Biochemist: The target is a DUF5615 domain-containing protein from Acidobacteriota, or possibly one domain of it. Its sequence is: MRIKFQADADLDGRILRGLRRVAPEVDVRTAAEAGLAALEDPDVLRLAAEAGRILISQDRSTMPAHFQRFVSRSQSPGVILLRARVPIAVAIEELLLICAANETEEWINRLAWSFMRPPDM

The starting design is a 93-residue minibinder: DEIEEILKAIDEVLEEIEENAEDLSSLEIFEKVVRYLKETLKKLEGVKLKIKFKEFKEYGGGKYARAVFQLENDKGNTLYIYLYLFLKKKKKQ

Where do the two meet?

Structural biologist: The binder's third strand pairs with the target strand running from Leu111 to Arg117, and its first helix lies over the target's Trp113 and Phe115. On that helix, Asp11 and Glu18 form salt bridges with the target's Arg60 and Arg83. All the structures and binding effects here are computed, with none measured. Each mutant is compared with the template, meaning the best design so far.

Biochemist: What does Leu87→Phe do, at the end of the binder's third strand?

Structural biologist: Predicted binding is essentially unchanged. Leucine rests against the target's Arg117, and phenylalanine does the same, so the larger ring finds no new partner. A few contacts drop out elsewhere, including the one between the binder's Ile81 and the target's Trp113, at no evident cost. We keep the starting design.

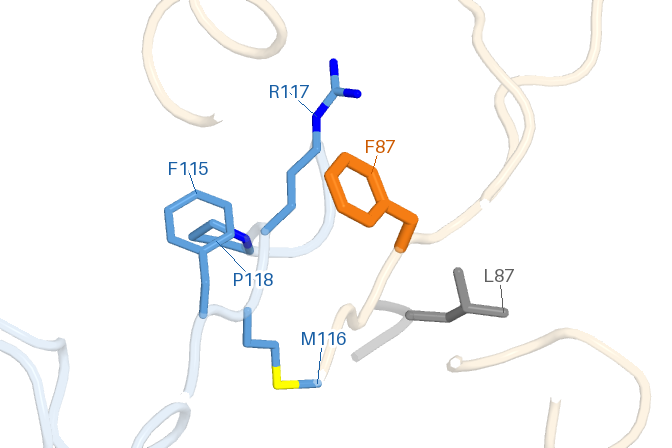
Leu87→Phe beside the target's Met116, Arg117 and Pro118, with the old side chain gray, the new one orange and target residues blue. Dashes in these pictures mark polar contacts in a single prediction; the text counts only contacts that most of the models share.

Biochemist: And Leu83→Gln, in the middle of that strand?

Structural biologist: That mutant is predicted to bind more weakly. Leu83 lies against the target's Trp113, whereas glutamine leaves the complex without a reliable pose. I infer that a polar amide is a poor substitute for hydrocarbon next to that ring.

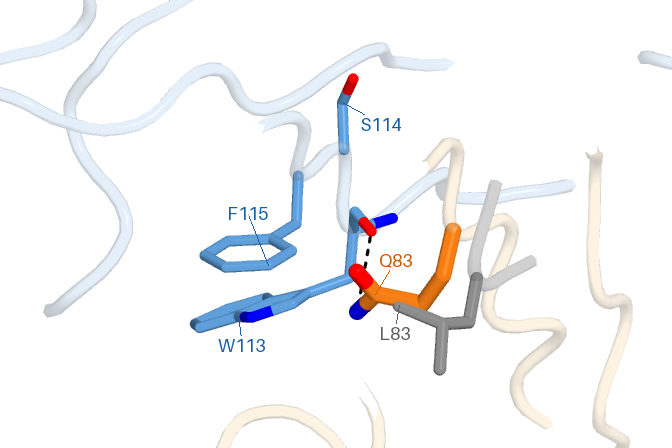
Leu83→Gln with the target's Trp113, Ser114 and Phe115.

Biochemist: How about Ile29→Thr, in the second helix?

Structural biologist: It is predicted to be tolerated, with no real gain. Isoleucine touches the target's Phe115 and Arg117, while the smaller, more polar threonine has no lasting partner. The binder shifts, and its Tyr82 loses backbone pairing with the target's Leu111 but gains a hydrogen bond to Glu106. Ile29's contacts appear dispensable, and the template stays as it is.

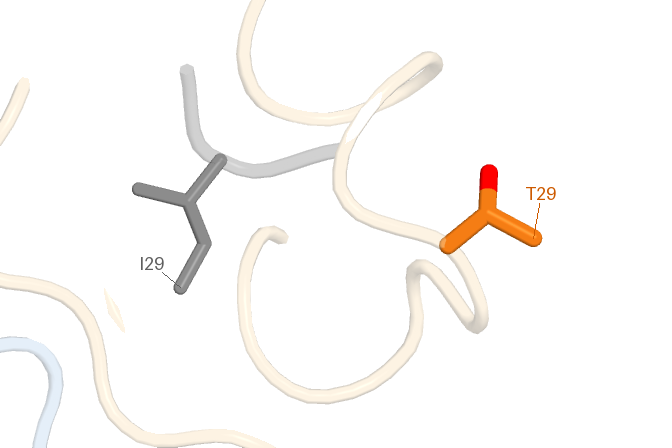
Ile29→Thr, with the old binder superimposed on the new pose and no target residue near enough to show.

Biochemist: What happens with Ile81→Arg, on the third strand?

Structural biologist: Predicted affinity falls. Ile81 is another neighbor of the target's Trp113, and with arginine there is no dependable placement of the binder. A long, charged side chain probably fits badly in this nonpolar patch, and the target's nearby Arg60 could repel it.

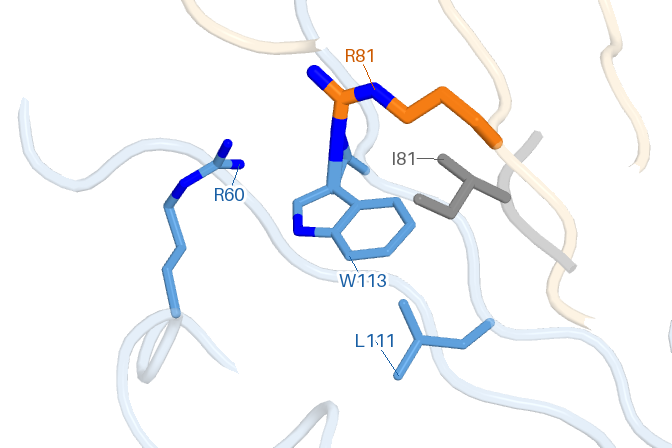
Ile81→Arg with the target's Arg60, Leu111 and Trp113.

Biochemist: What about Leu83→Glu?

Structural biologist: The change is predicted to destabilize the complex. As with glutamine, a leucine that sat against the target's Trp113 is gone and the pose becomes uncertain. Since the neutral amide also does poorly, the likely problem is polarity in general, beyond the cost of burying a charge.

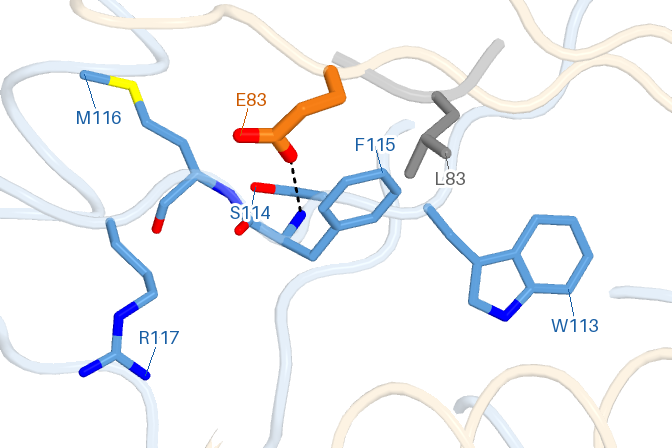
Leu83→Glu alongside the target strand from Trp113 to Arg117.

Biochemist: And Leu83→Phe?

Structural biologist: Predicted affinity holds about level, so leucine stays. The phenylalanine leans on the target's Phe115 in place of Trp113, and the binder's Leu79 loses touch with the target's Phe67. Taken with glutamine and glutamate, this suggests that position 83 needs a hydrophobic side chain but has some freedom in its shape.

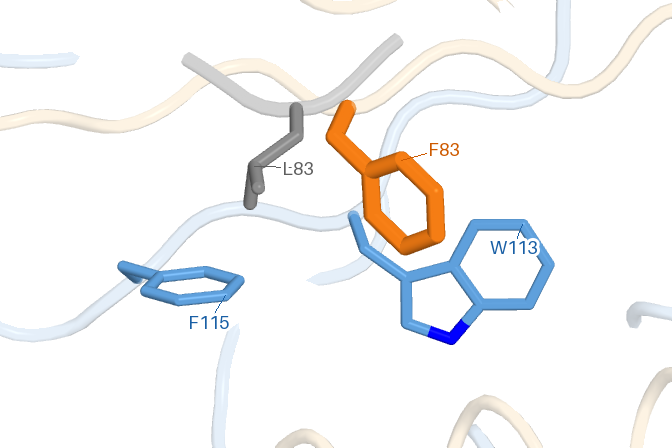
Leu83→Phe with the target's Trp113 and Phe115.

Biochemist: What does Ile29→Leu give?

Structural biologist: There is no appreciable difference in predicted binding. Leucine only grazes the target's Arg117 and gives up isoleucine's contact with Phe115. That agrees with the threonine mutant: this position seems to contribute little directly, and we retain isoleucine.

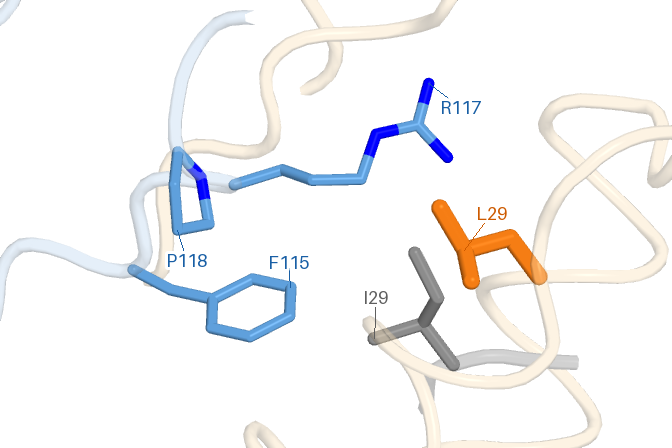
Ile29→Leu near the target's Phe115, Arg117 and Pro118.

Biochemist: How does Leu87→Thr fare?

Structural biologist: It is predicted to bind more tightly, and it becomes the template. Leucine's contact with the target's Arg117 disappears, and threonine makes no steady replacement. Farther away, the binder's Arg66 switches its salt bridge from the target's Glu106 to Glu105, Asn77 meets the target's Ser72, and Tyr80 trades contact with the target's Arg110 for a backbone hydrogen bond to Asn109. Threonine is branched close to the backbone and generally suits strands, so it may steady this one, but the local contacts don't explain the gain.

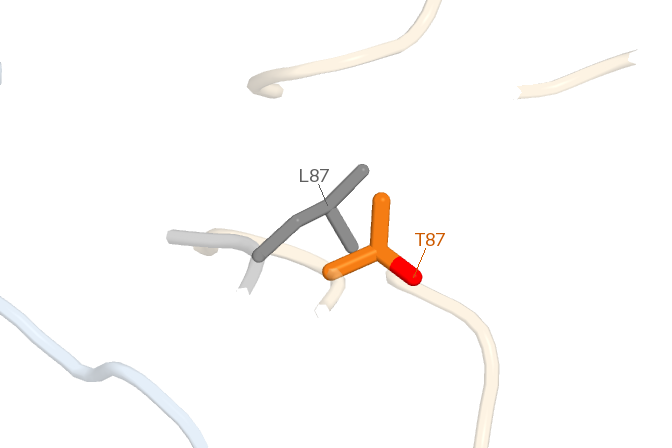
Leu87→Thr, with the old binder overlaid on the new pose and no target residue within drawing range.

Biochemist: What about Ala21→Met, in the loop after the first helix?

Structural biologist: Predicted binding stays much the same. Alanine touches the target's Met121 and makes a backbone hydrogen bond to Arg117. Methionine lies against Pro118 instead, while the binder's Lys88 picks up a backbone hydrogen bond to Arg117. It looks like an even exchange, and it isn't carried forward.

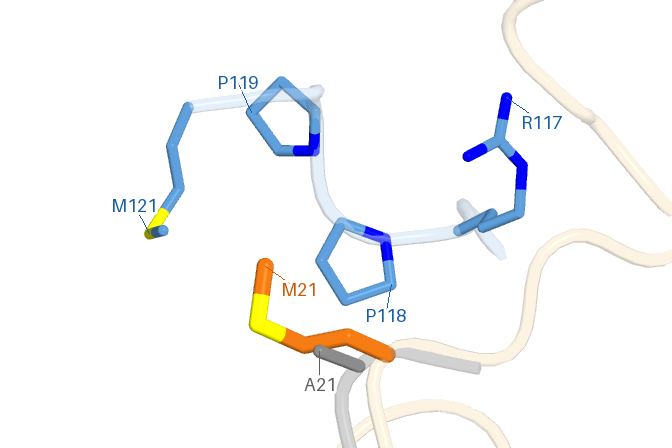
Ala21→Met with the target's Arg117, Pro118, Pro119 and Met121.

Biochemist: And Val68→Glu, on the binder's second strand?

Structural biologist: Predicted affinity rises sharply, so the template now carries Leu87→Thr/Val68→Glu. Yet neither valine nor glutamate holds a persistent contact with the target. The differences lie nearby: the binder's Arg66 returns to the target's Glu106, Tyr80 rests on the target's Arg110 again, and Tyr82 gains a hydrogen bond to the backbone of Glu106. The Asn77 contact and Tyr80's bond to the target's Asn109 are lost. Glutamate may help arrange this face of the sheet or complement Arg110's positive charge, though that is only an inference.

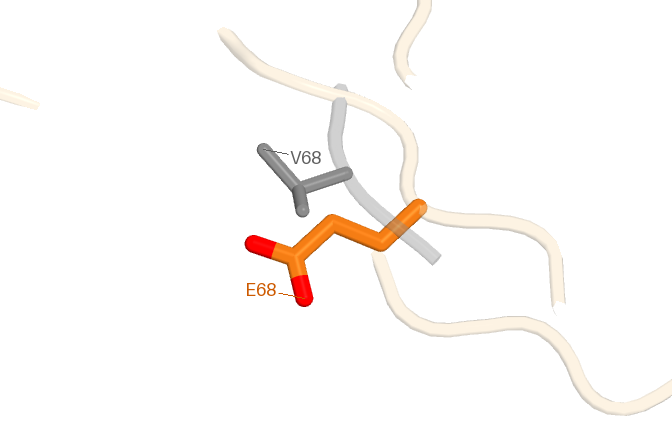
Val68→Glu, with no target residue close enough to be drawn.

Biochemist: What is the effect of Ile10→Val, in the first helix?

Structural biologist: It is predicted to be severely damaging. Valine still reaches the target's Trp113, as isoleucine does, but it is one carbon shorter. Along the helix, Asp11 loses its hydrogen bond to Trp113, Ile17 leaves the target's Phe115, and Asp1 loses its hydrogen bond to the target's Gln68. New contacts, including a salt bridge from the binder's Glu68 to the target's Arg110, don't compensate. Isoleucine's extra bulk may be what seats the helix properly.

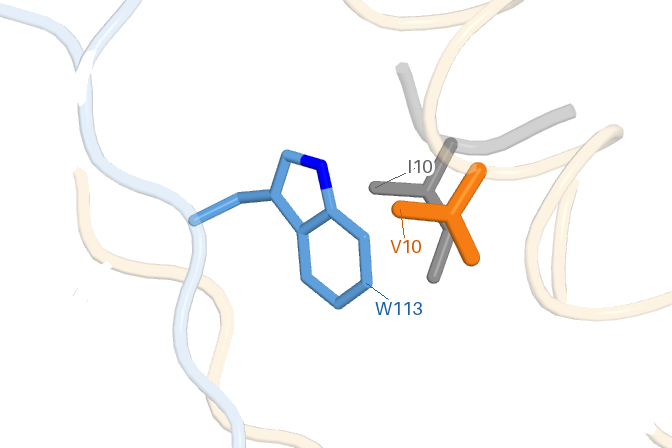
Ile10→Val against the target's Trp113.

Biochemist: And Leu14→Lys, a turn farther along?

Structural biologist: This mutant is predicted to bind far more weakly. Leu14 spans the target's Trp113 and Phe115, whereas lysine engages neither and merely brushes Arg83. The binder moves, with Leu7 coming off the target's Leu111 and Asp11 no longer lying against Arg60. The change probably costs twice, by uncovering two aromatic rings and by putting a positive charge near a target arginine.

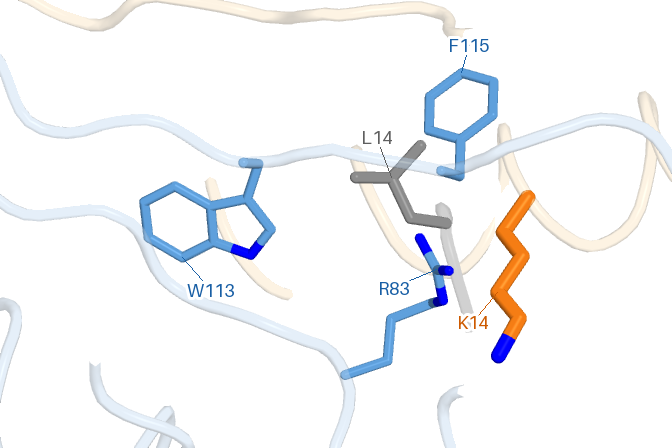
Leu14→Lys with the target's Arg83, Trp113 and Phe115.

Biochemist: What does Phe86→Leu do on the third strand?

Structural biologist: Predicted binding is reduced. Phe86 nestles among the target's Glu94, Leu97, Ile98, Ser114 and Met116, and its backbone pairs with Phe115 and Arg117. Leucine is left with just a contact to Arg117, and the pose shifts, disturbing contacts on the first helix too. Being hydrophobic is apparently not enough here, as the broad ring seems needed to fill the space and hold the strand in place.

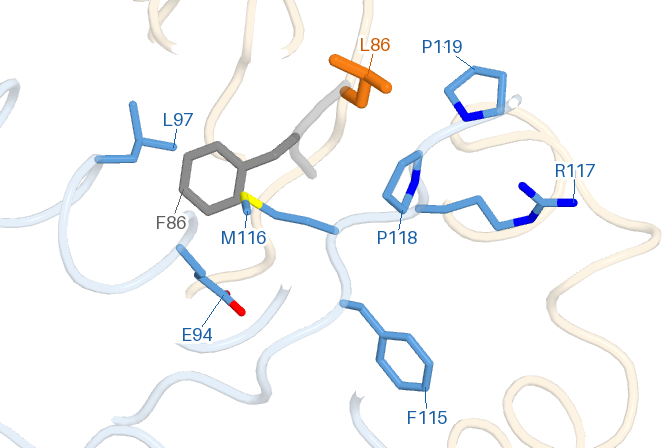
Phe86→Leu with the target's Glu94, Leu97 and Phe115 through Pro119.

Biochemist: How about Lys89→Asn, in the loop beyond that strand?

Structural biologist: It is predicted to be tolerated but brings no advantage. Lysine only skims the target's Pro119, and asparagine has no regular partner, so there is little to lose locally. Elsewhere, the binder's Glu68 pairs with the target's Arg110, while its Glu55 comes close to the like-charged Glu106 of the target. We keep lysine.

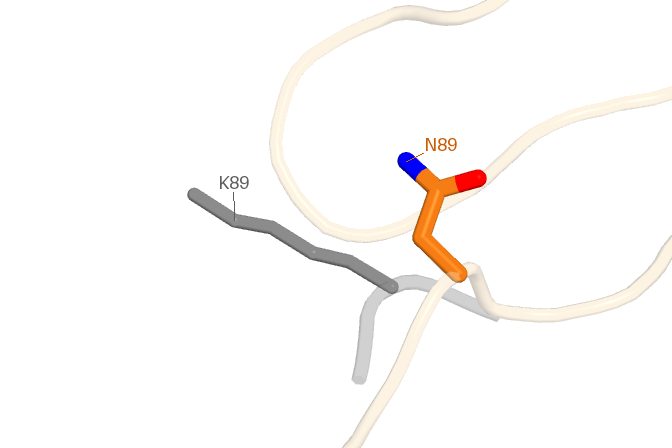
Lys89→Asn, with no target residue near enough to appear.

Biochemist: And Ser25→Ala, in the loop before the second helix?

Structural biologist: The change is predicted to destabilize the complex markedly. Serine hardly touches the target's Arg117, and alanine actually sits more closely against it. However, the binder's Leu7 loses the target's Leu111 and Trp113, and Asp1 loses its bond to the target's Gln68, despite new salt bridges elsewhere. A serine just before a helix often caps it through its hydroxyl, so the cause may lie within the binder. The contacts at position 25 don't account for it.

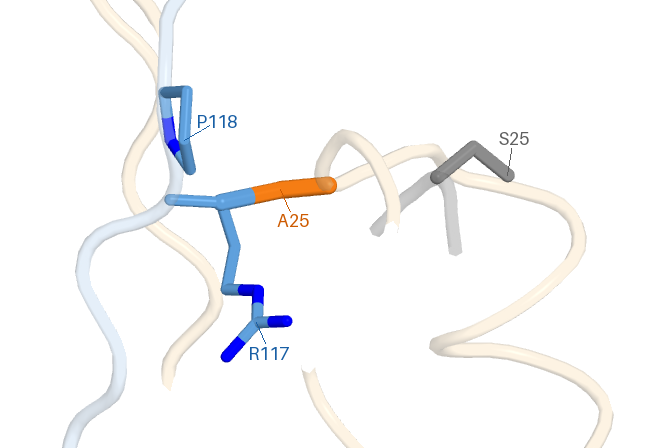
Ser25→Ala near the target's Arg117 and Pro118, with the old binder superimposed on the new pose.

Biochemist: What happens with Thr87→Asp?

Structural biologist: Predicted affinity drops, so threonine stays. In the current template it lightly touches the target's Arg117, Pro118 and Pro119. Aspartate only glances off Met116 and forms no salt bridge with Arg117. The binder's Tyr84 also loses its hydrogen bond to the target's Trp107, and Tyr59 leaves the target's Ala101. Aspartate is generally poor in strands, while leucine, phenylalanine and especially threonine suit them, so backbone preference could explain the pattern at this position.

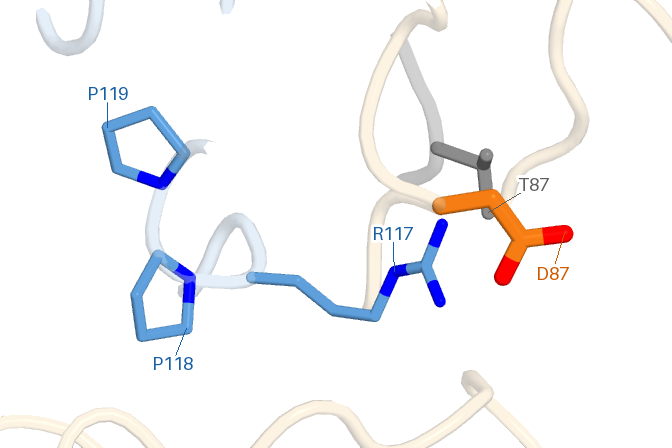
Thr87→Asp with the target's Arg117, Pro118 and Pro119.

Biochemist: Which design comes out best overall?

Structural biologist: The one with Val68→Glu/Leu87→Thr. It is predicted to bind much more tightly than the starting design, and its interface is modelled with confidence. Its sequence is: DEIEEILKAIDEVLEEIEENAEDLSSLEIFEKVVRYLKETLKKLEGVKLKIKFKEFKEYGGGKYARAEFQLENDKGNTLYIYLYLFTKKKKKQ

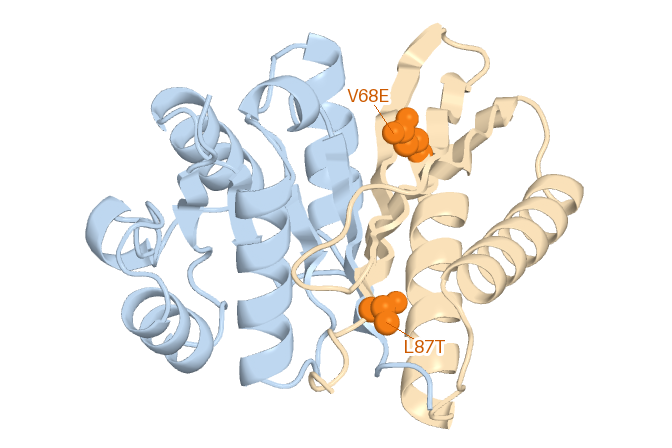
The whole final complex, with the target pale blue, the binder pale orange and the changed side chains, Glu68 and Thr87, as orange spheres.

Biochemist: So what does this target want from a binder?

Structural biologist: The predictions favor a strand that pairs with the target's Leu111 to Arg117, using the backbone of binder residues Tyr80, Tyr82, Tyr84, Phe86 and Lys88. The target's Trp113 and Phe115 call for hydrophobic cover: isoleucine at binder positions 10 and 81, leucine at 14, and leucine or phenylalanine at 83. Position 86 does better with its aromatic ring against the target's Leu97, Ile98 and Met116. Around these, the binder's Asp11, Glu15 and Glu18 meet the target's Arg60 and Arg83, though no mutant tests them directly.

The predictions also favor Ser25, Glu68 and Thr87, which have little direct contact and may work by shaping the binder. Positions 21, 29 and 89 accept the substitutions tried. What they disfavor is lysine at 14, arginine at 81, polar side chains at 83, smaller ones at 10 or 86, alanine at 25 and aspartate at 87.